Designing a nanobody against dihydrofolate reductase

The target is dihydrofolate reductase from Myxococcia, an enzyme that reduces dihydrofolate to tetrahydrofolate. The site is a patch of helices and loops where acidic, basic and hydrophobic side chains lie close together.

Target sequence: MRVSLIAAAASNGVIGLDGEIPWTLPDDQRFFRDQTSGHCIVIGRKTFDSIGKALPGRKNLVLSRRPHEPVADVEFFVDLPSAITWARDQAVAHCFIAGGEAIYREGLALADSIYLTRVDAEPEGDTRFPDIDEEIWECVDRRPHKIDARHAHTFAIETWARRI

The binder is a 120-residue nanobody, numbered sequentially along its chain rather than by an antibody scheme.

Starting sequence: QVQLVESGGGLVQAGGSLRLSCAASGSLSSINTVGWYRQAPGKQREVVATSYATGATDYADSVKGRFTISRDNDKNTVDLQMNNLKPEDTADYYCRALKVLPNLTPLSYWGQGTQVTVSS

Computed backbone of the complex, before any changes:
Amino acid sequence: MRVSLIAAAASNGVIGLDGEIPWTLPDDQRFFRDQTSGHCIVIGRKTFDSIGKALPGRKNLVLSRRPHEPVADVEFFVDLPSAITWARDQAVAHCFIAGGEAIYREGLALADSIYLTRVDAEPEGDTRFPDIDEEIWECVDRRPHKIDARHAHTFAIETWARRI
Amino acid sequence: QVQLVESGGGLVQAGGSLRLSCAASGSLSSINTVGWYRQAPGKQREVVATSYATGATDYADSVKGRFTISRDNDKNTVDLQMNNLKPEDTADYYCRALKVLPNLTPLSYWGQGTQVTVSS
Repeated sequence: MRVSLIAAAASNGVIGLDGEIPWTLPDDQRFFRDQTSGHCIVIGRKTFDSIGKALPGRKNLVLSRRPHEPVADVEFFVDLPSAITWARDQAVAHCFIAGGEAIYREGLALADSIYLTRVDAEPEGDTRFPDIDEEIWECVDRRPHKIDARHAHTFAIETWARRI
Repeated sequence: QVQLVESGGGLVQAGGSLRLSCAASGSLSSINTVGWYRQAPGKQREVVATSYATGATDYADSVKGRFTISRDNDKNTVDLQMNNLKPEDTADYYCRALKVLPNLTPLSYWGQGTQVTVSS
């Protein structure tokens, strides 16, 4: 099973589900859907509570320490290692860790790759994507995207692989 | 697009009560997550209360036991009942609607705000 982080972060590293994000990137929304559809995603409880249901077309693995009633297409786990072990036991081909900050930081130890959309912006924020240690990780692909009618910011979709 | 309209602000004596209401219109007819925020002069905006799409709620420690958020999905409204008000609750109060896009991007909509003044 492949394990990947998937995120969008500003040039200053700001991510934030609980804060404001000053961008809307339809082509990044498409990239996210195309990468994660048919696979598993791992999200935090506050992200799940904010959505109110599973993201369609994929199994949602929700990290929470609270008891839960069963929800269609959602599995609850107390921690990230348990969610990853469960996904492996289900013969899942690819599992995506979709944040937030604490989950990304823990996930760096488990992941084989990182899909990082780097947005040319420097917003204020209280949550950040963890620094990528280039002694451990190598950027193996970078697809730049310019400003257009639907995108107010330049960005690049970066693919990082763990060095052997 | 999306409009949020706050009401119920005003001047109140310390120890008094006030009820704020937030009505959503436009493309948020099925509100996912709504919260109340406040900003006192010279301070950063802070979260006061959140009503999640799952029905879960969160409160700032400074308002726990005094403030209650309630949600009416049929009316597309979220109210904040504020009891035992203190001068330190004086602020502009803002309603925020949060929509989480399919890529987990948070998209926020803000109301214009309503002023609450608590006198001693």

All structures here are computed, and each effect reflects a model's rating of the interface, not a measurement. Each trial mutates the baseline, meaning the best design so far, and is compared with it.

1. Is binding predicted to be tighter or looser after Y52V? Much looser. In the baseline, the binder's Tyr52 in CDR2 packs against the target's Asp49. With valine there, the model cannot place the nanobody with confidence. A short, branched side chain probably cannot replace the reach and broad face of the ring, so tyrosine stays.

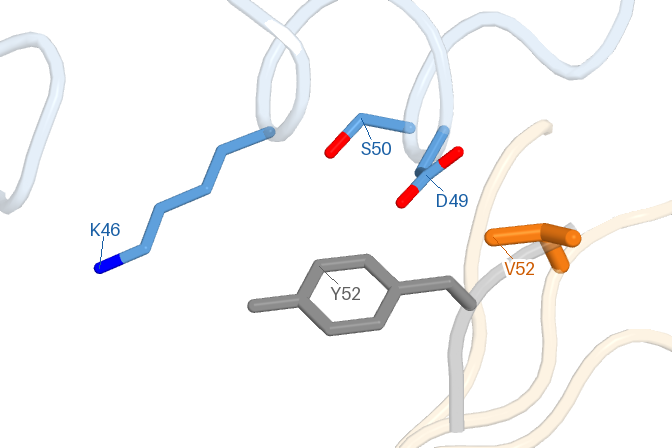
Y52V near the target's Lys46, Asp49 and Ser50, with the old side chain gray, the new one orange and target residues blue. Throughout, dashed lines are the polar contacts of just the one model drawn; the description keeps to bonds found in a majority of the models.

2. Is L101I + N103D, in CDR3, predicted to improve on the baseline? Yes, it is an improvement. The binder's Leu101 rests on the target's Gln29, whereas isoleucine makes no lasting contact. The binder's Asn103 hydrogen-bonds to the target's Asp28 and lies against Gln29 and Phe32; aspartate instead packs on the target's Arg33 and forms a salt bridge with its Arg58. Elsewhere the binder's Asn32, Tyr37 and Tyr52 gain contacts, while its Arg96 and Leu104 lose some. An acid plausibly suits the target's arginines, though neither mutation is tested alone. Both are carried forward.

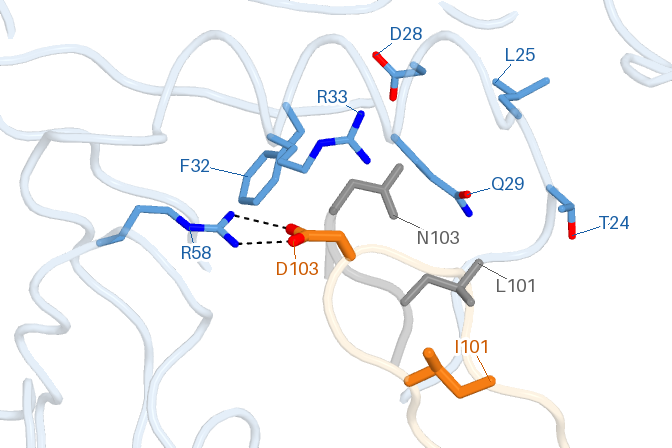
L101I + N103D near the target's Asp28, Gln29, Phe32, Arg33 and Arg58.

3. Does the model predict a gain, a loss or no change from A53G + D58E, in CDR2? A large loss. The binder's Ala53 makes a backbone-to-backbone hydrogen bond with the target's Asp49, and its Asp58 forms salt bridges with the target's Arg45 and Arg66. The variant has no reliable docked position. Glycine may loosen the loop and glutamate may carry the charge too far out, but this trial cannot separate the two.

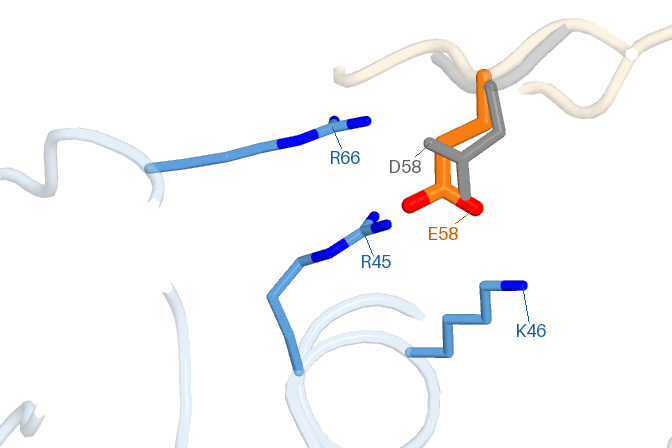
D58E laid onto the baseline pose, near the target's Arg45, Lys46 and Arg66.

4. Should we expect tighter or looser binding after T54Q + T105V? Far looser. The binder's Thr54 in CDR2 packs on the target's Phe48 and Asp49 and hydrogen-bonds to Asp49, including through the backbone. Its Thr105 in CDR3 hydrogen-bonds to the target's Gln29. After the change, no convincing complex emerges. Glutamine may be too long for the snug position, and valine keeps threonine's shape without its hydroxyl; either could be responsible.

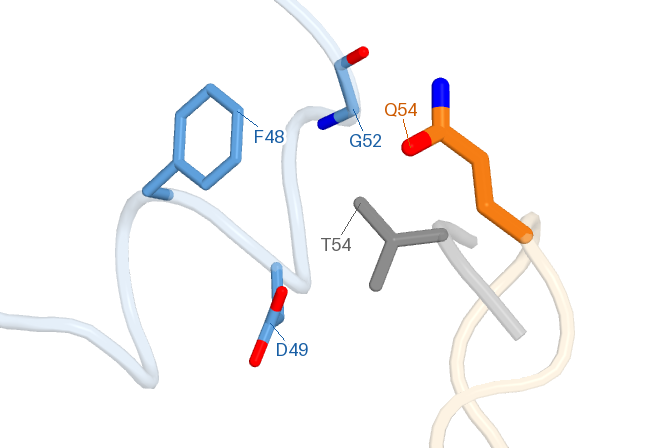
T54Q laid onto the baseline pose, near the target's Phe48, Asp49 and Gly52.

5. Does A53I come out ahead of the baseline in the prediction? Yes, far ahead. The contacts do not explain why. The backbone hydrogen bond from the binder's Ala53 to the target's Asp49 gives way to an isoleucine that only grazes target residues Asp49 to Gly52, and the binder's Thr54 loses its own backbone bond to Asp49. A branched side chain might steady CDR2, but that is conjecture. Ile53 joins the baseline.

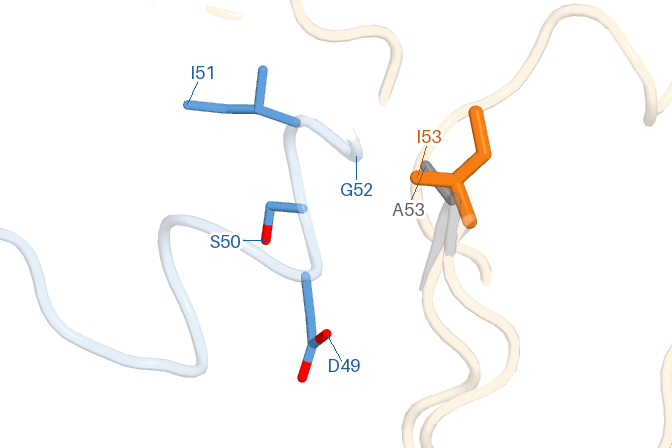
A53I near the target's Asp49, Ser50, Ile51 and Gly52.

6. Is the computed result of A56V a gain, a loss or no change? A loss. Both alanine and valine at this CDR2 position pack against the target's Asp49, but in the variant the binder's Pro102, over in CDR3, loses its contact with the target's Pro56. The extra bulk appears to add nothing locally and may nudge the whole nanobody. Alanine is kept.

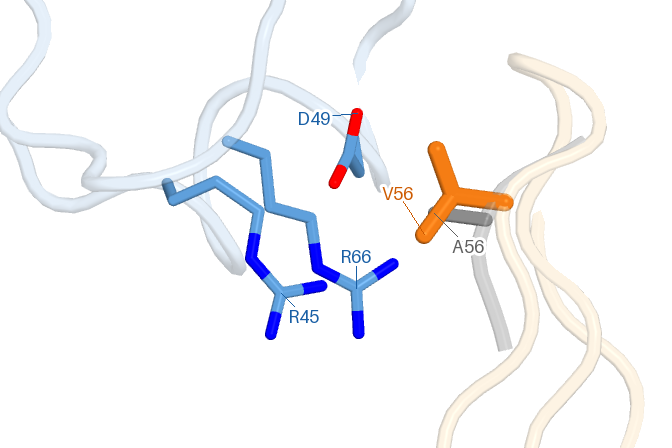
A56V near the target's Arg45, Asp49 and Arg66.

7. Tighter or looser predicted binding after V100I + T105S, in CDR3? Neither, really. The binder's Ile100 packs on the target's Ser50 just as valine does. Its Thr105 hydrogen-bonds to the target's Thr24 and Gln29, which serine only brushes. The binder's Pro102 also leaves the target's Pro56, and its Asp103 parts from the target's Arg33 and Arg58. That these losses cost so little suggests some give in this stretch of the loop. The baseline is unchanged.

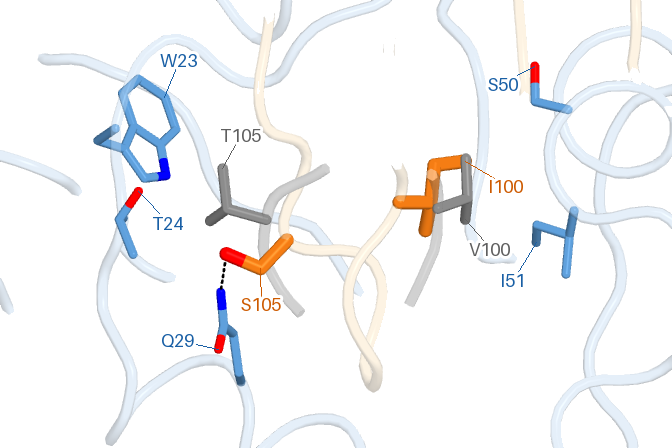
V100I + T105S near the target's Thr24, Gln29, Ser50 and Ile51.

8. Would L98H be predicted to improve on the baseline? No, it is a step backward. The binder's Leu98 in CDR3 hardly reaches the target's Glu20, and histidine does pack against it. However, the binder's Val100, Pro102 and Asp103 lose their packing on the target's Ser50, Pro56 and Arg33, respectively. Fitting the ring seems to disturb the rest of the loop, and the mutation is dropped.

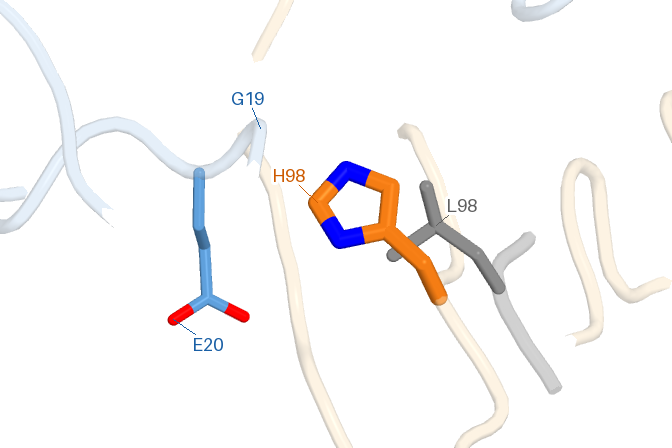
L98H near the target's Gly19 and Glu20.

9. Gain, loss or no change in the prediction for N32D? A heavy loss. The binder's Asn32 in CDR1 hydrogen-bonds to the backbone of the target's Ser50, and with aspartate the model finds no trustworthy arrangement. The two side chains are similar in size, but aspartate has no amide to donate a hydrogen bond, which is the likely problem. Its charge may also be unwelcome near the target's Asp49.

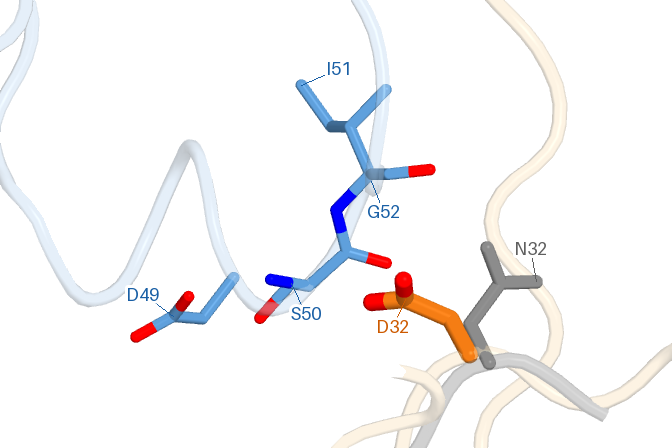
N32D laid onto the baseline pose, near the target's Asp49, Ser50, Ile51 and Gly52.

10. Does modelled binding tighten or loosen with T54L + D103N? It loosens greatly, and the nanobody's placement becomes uncertain. Leucine lacks the hydroxyl with which the binder's Thr54 can bond to the target's Asp49. Asparagine lacks the charge that pairs the binder's Asp103 with the target's Arg58. Since the starting design docks with Asn103, suspicion leans toward position 54, although the pair does not prove it.

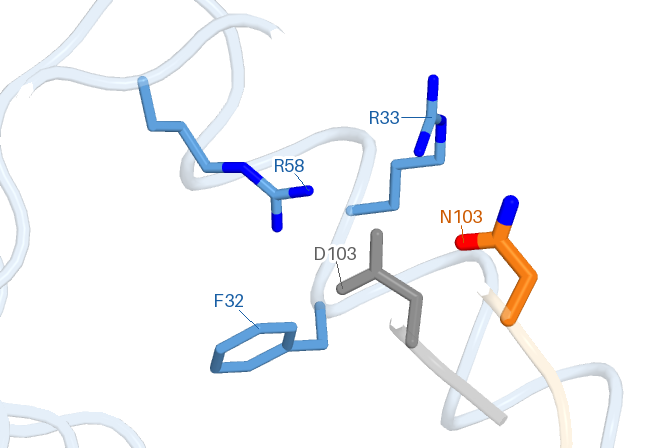
D103N laid onto the baseline pose, near the target's Phe32, Arg33 and Arg58.

11. Is T33S + R96K a predicted improvement on the baseline? No, it is a long step backward. The binder's Thr33 in CDR1 lightly touches the target's Ser50, and serine keeps no consistent contact. In CDR3, Lys96 reproduces what Arg96 does: a hydrogen bond to the backbone of the target's Asp18, plus packing and a salt bridge with its Glu20. The binder's Pro106 gains the target's Ile21, while its Val100 and Pro102 lose the target's Ser50 and Pro56. These shifts only partly explain so large a drop, and neither mutation can be singled out.

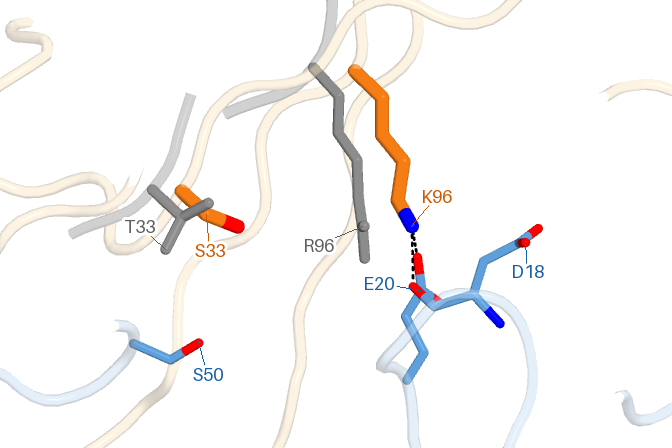
T33S + R96K near the target's Asp18, Glu20 and Ser50.

12. Does N32L bring a predicted gain, a loss or no change? A large loss, with no dependable model of the complex. Leucine is roughly asparagine's shape but cannot hydrogen-bond to the backbone of the target's Ser50. As both a charged and a hydrophobic replacement fare badly, the feature that matters at binder position 32 is probably the amide's ability to donate that bond.

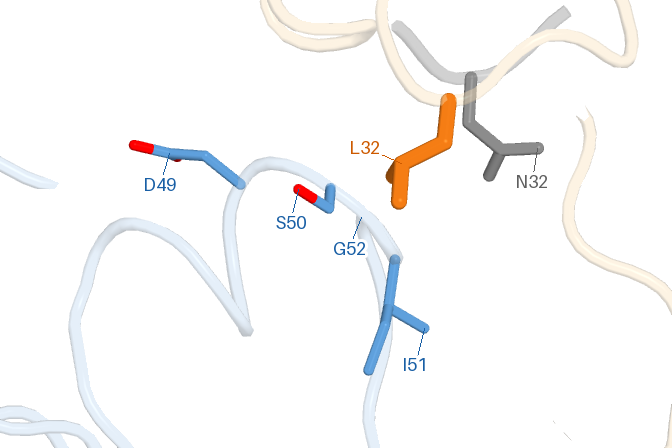
N32L laid onto the baseline pose, near the target's Asp49, Ser50, Ile51 and Gly52.

13. Is binding expected to be tighter or looser after D58G + D103E? Much looser. Glycine removes the binder's acid that pairs with the target's Arg45 and Arg66, while glutamate lengthens the one that pairs with the target's Arg58. The model no longer settles on a binding position. Losing the CDR2 salt bridges is a plausible cause, but the CDR3 change may contribute too.

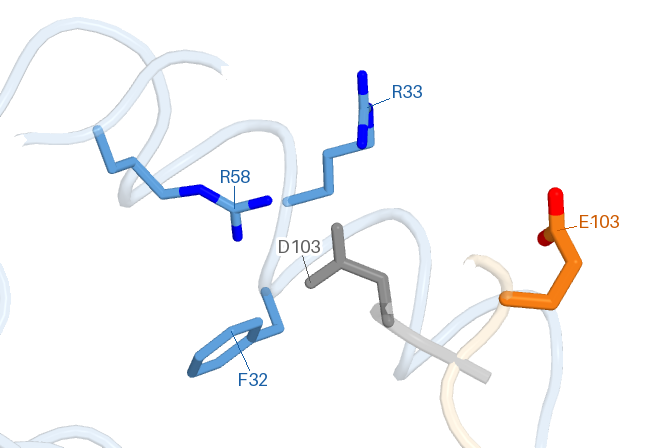
D103E laid onto the baseline pose, near the target's Phe32, Arg33 and Arg58.

14. Does the model rate I53Y above the baseline? No, far below it. The binder's Ile53 sits just at the edge of target residues Asp49 to Gly52, and with tyrosine the docking is no longer credible. Isoleucine's advantage over alanine therefore seems to involve more than size alone: a long, rigid ring may not fit so near the target's backbone.

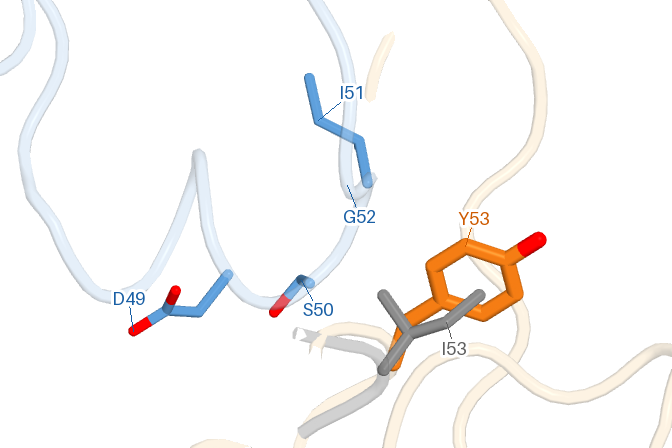
I53Y near the target's Asp49, Ser50, Ile51 and Gly52.

15. What is predicted for A56W + L104H: gain, loss or no change? A severe loss, leaving the bound arrangement in doubt. The binder's Ala56 packs on the target's Asp49, while its Leu104 in CDR3 only skims the target's Gln29. Valine already does worse at position 56, so crowding by tryptophan is a reasonable reading, though histidine's share is unknown.

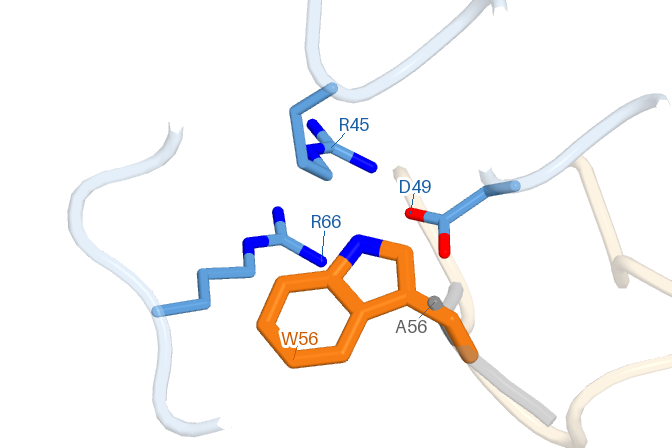
A56W laid onto the baseline pose, near the target's Arg45, Asp49 and Arg66.

16. Tighter or looser, by prediction, after T57I + L98R? Tighter. Position 57 in the binder's CDR2 hydrogen-bonds to the target's Arg66 through its backbone, whether it is threonine or isoleucine. In CDR3, where Leu98 scarcely meets the target's Glu20, arginine forms a hydrogen bond to the backbone of the target's Gly19. The binder's Thr33 also now packs on the target's Ser50. A long, flexible, positive side chain may suit this acidic loop better than histidine's ring, but arginine is not tested alone. Both mutations enter the baseline.

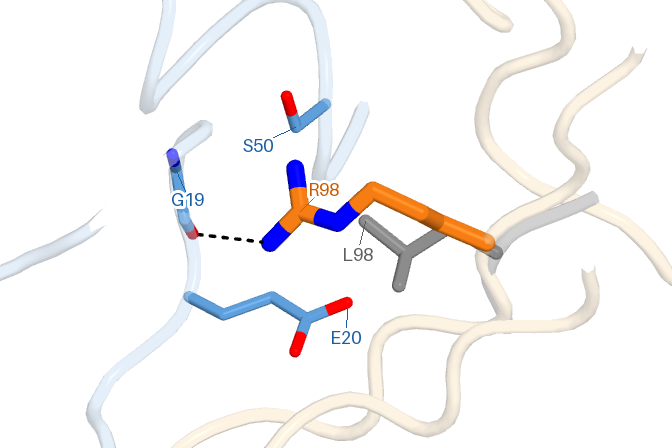
L98R near the target's Gly19, Glu20 and Ser50.

17. Is I57L predicted to improve on the baseline? No, the two are roughly equal. The binder's Leu57 keeps the backbone hydrogen bond to the target's Arg66. A contact made through the main chain should be fairly indifferent to a swap between similar side chains, which fits this result. Isoleucine stays.

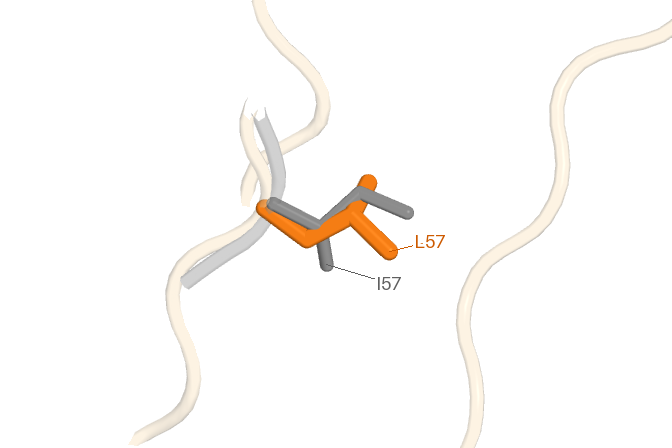
I57L, with no target residue close enough to be drawn.

18. Gain, loss or no change in computed binding from D58E? A large loss. The binder's Asp58 bridges the target's Arg45 and Arg66, whereas glutamate pairs with Arg45 and Lys46. The binder's Ile57 loses its bond to the target's Arg66, its Tyr52 comes off the target's Lys46, and its Thr33 comes off the target's Ser50. The charge is the same, so the added methylene probably redirects the acid and unsettles its neighbors. This mutation alone could account for the result of trial 3.

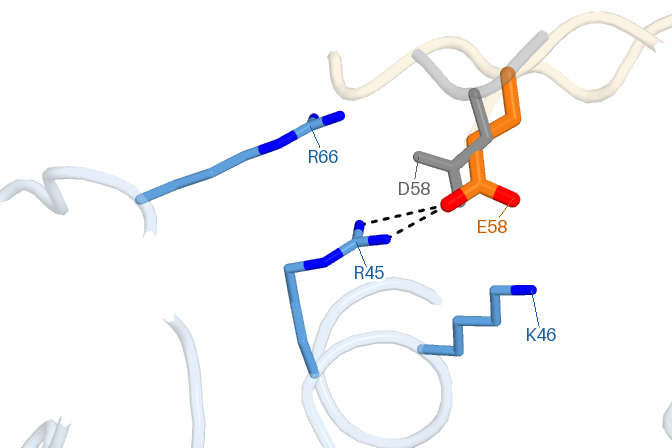
D58E near the target's Arg45, Lys46 and Arg66.

The best design overall is the one from trial 16, carrying A53I + T57I + L98R + L101I + N103D. It is predicted to bind far better than the starting design, and its interface is modelled with confidence.

Final sequence: QVQLVESGGGLVQAGGSLRLSCAASGSLSSINTVGWYRQAPGKQREVVATSYITGAIDYADSVKGRFTISRDNDKNTVDLQMNNLKPEDTADYYCRARKVIPDLTPLSYWGQGTQVTVSS

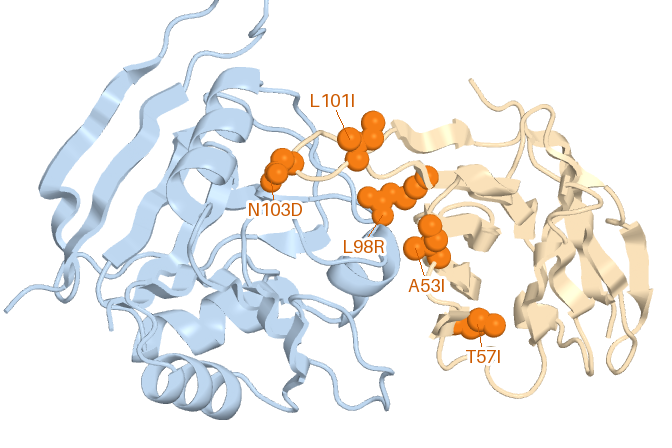
The final complex, with the target pale blue, the binder pale orange and the side chains that differ from the start as orange spheres.

The predictions favor a binder that fits closely around the target's stretch from Arg45 to Ser50. On the binder, that means Asn32 as a likely hydrogen-bond donor to the target's Ser50 backbone, Tyr52 against the target's Lys46 and Asp49, and a short acid, Asp58, between the target's Arg45 and Arg66. Isoleucine is favored at binder position 53, for unclear reasons, and a small residue at 56. The binder's Thr54, bonded to the target's Asp49, looks worth keeping, though it is only ever changed in pairs.

In CDR3, the predictions favor the binder's Arg96 and Arg98 facing the target's acidic Asp18 to Glu20 loop, and its Asp103 facing the target's Arg33 and Arg58, again on the evidence of paired mutations. There is some latitude at binder positions 57, 100 and 105. The changes to avoid in the binder are replacing the amide at 32 with an acid or a hydrophobe, shrinking the ring at 52, placing tyrosine at 53 or histidine at 98, adding bulk at 56, and lengthening the acid at 58.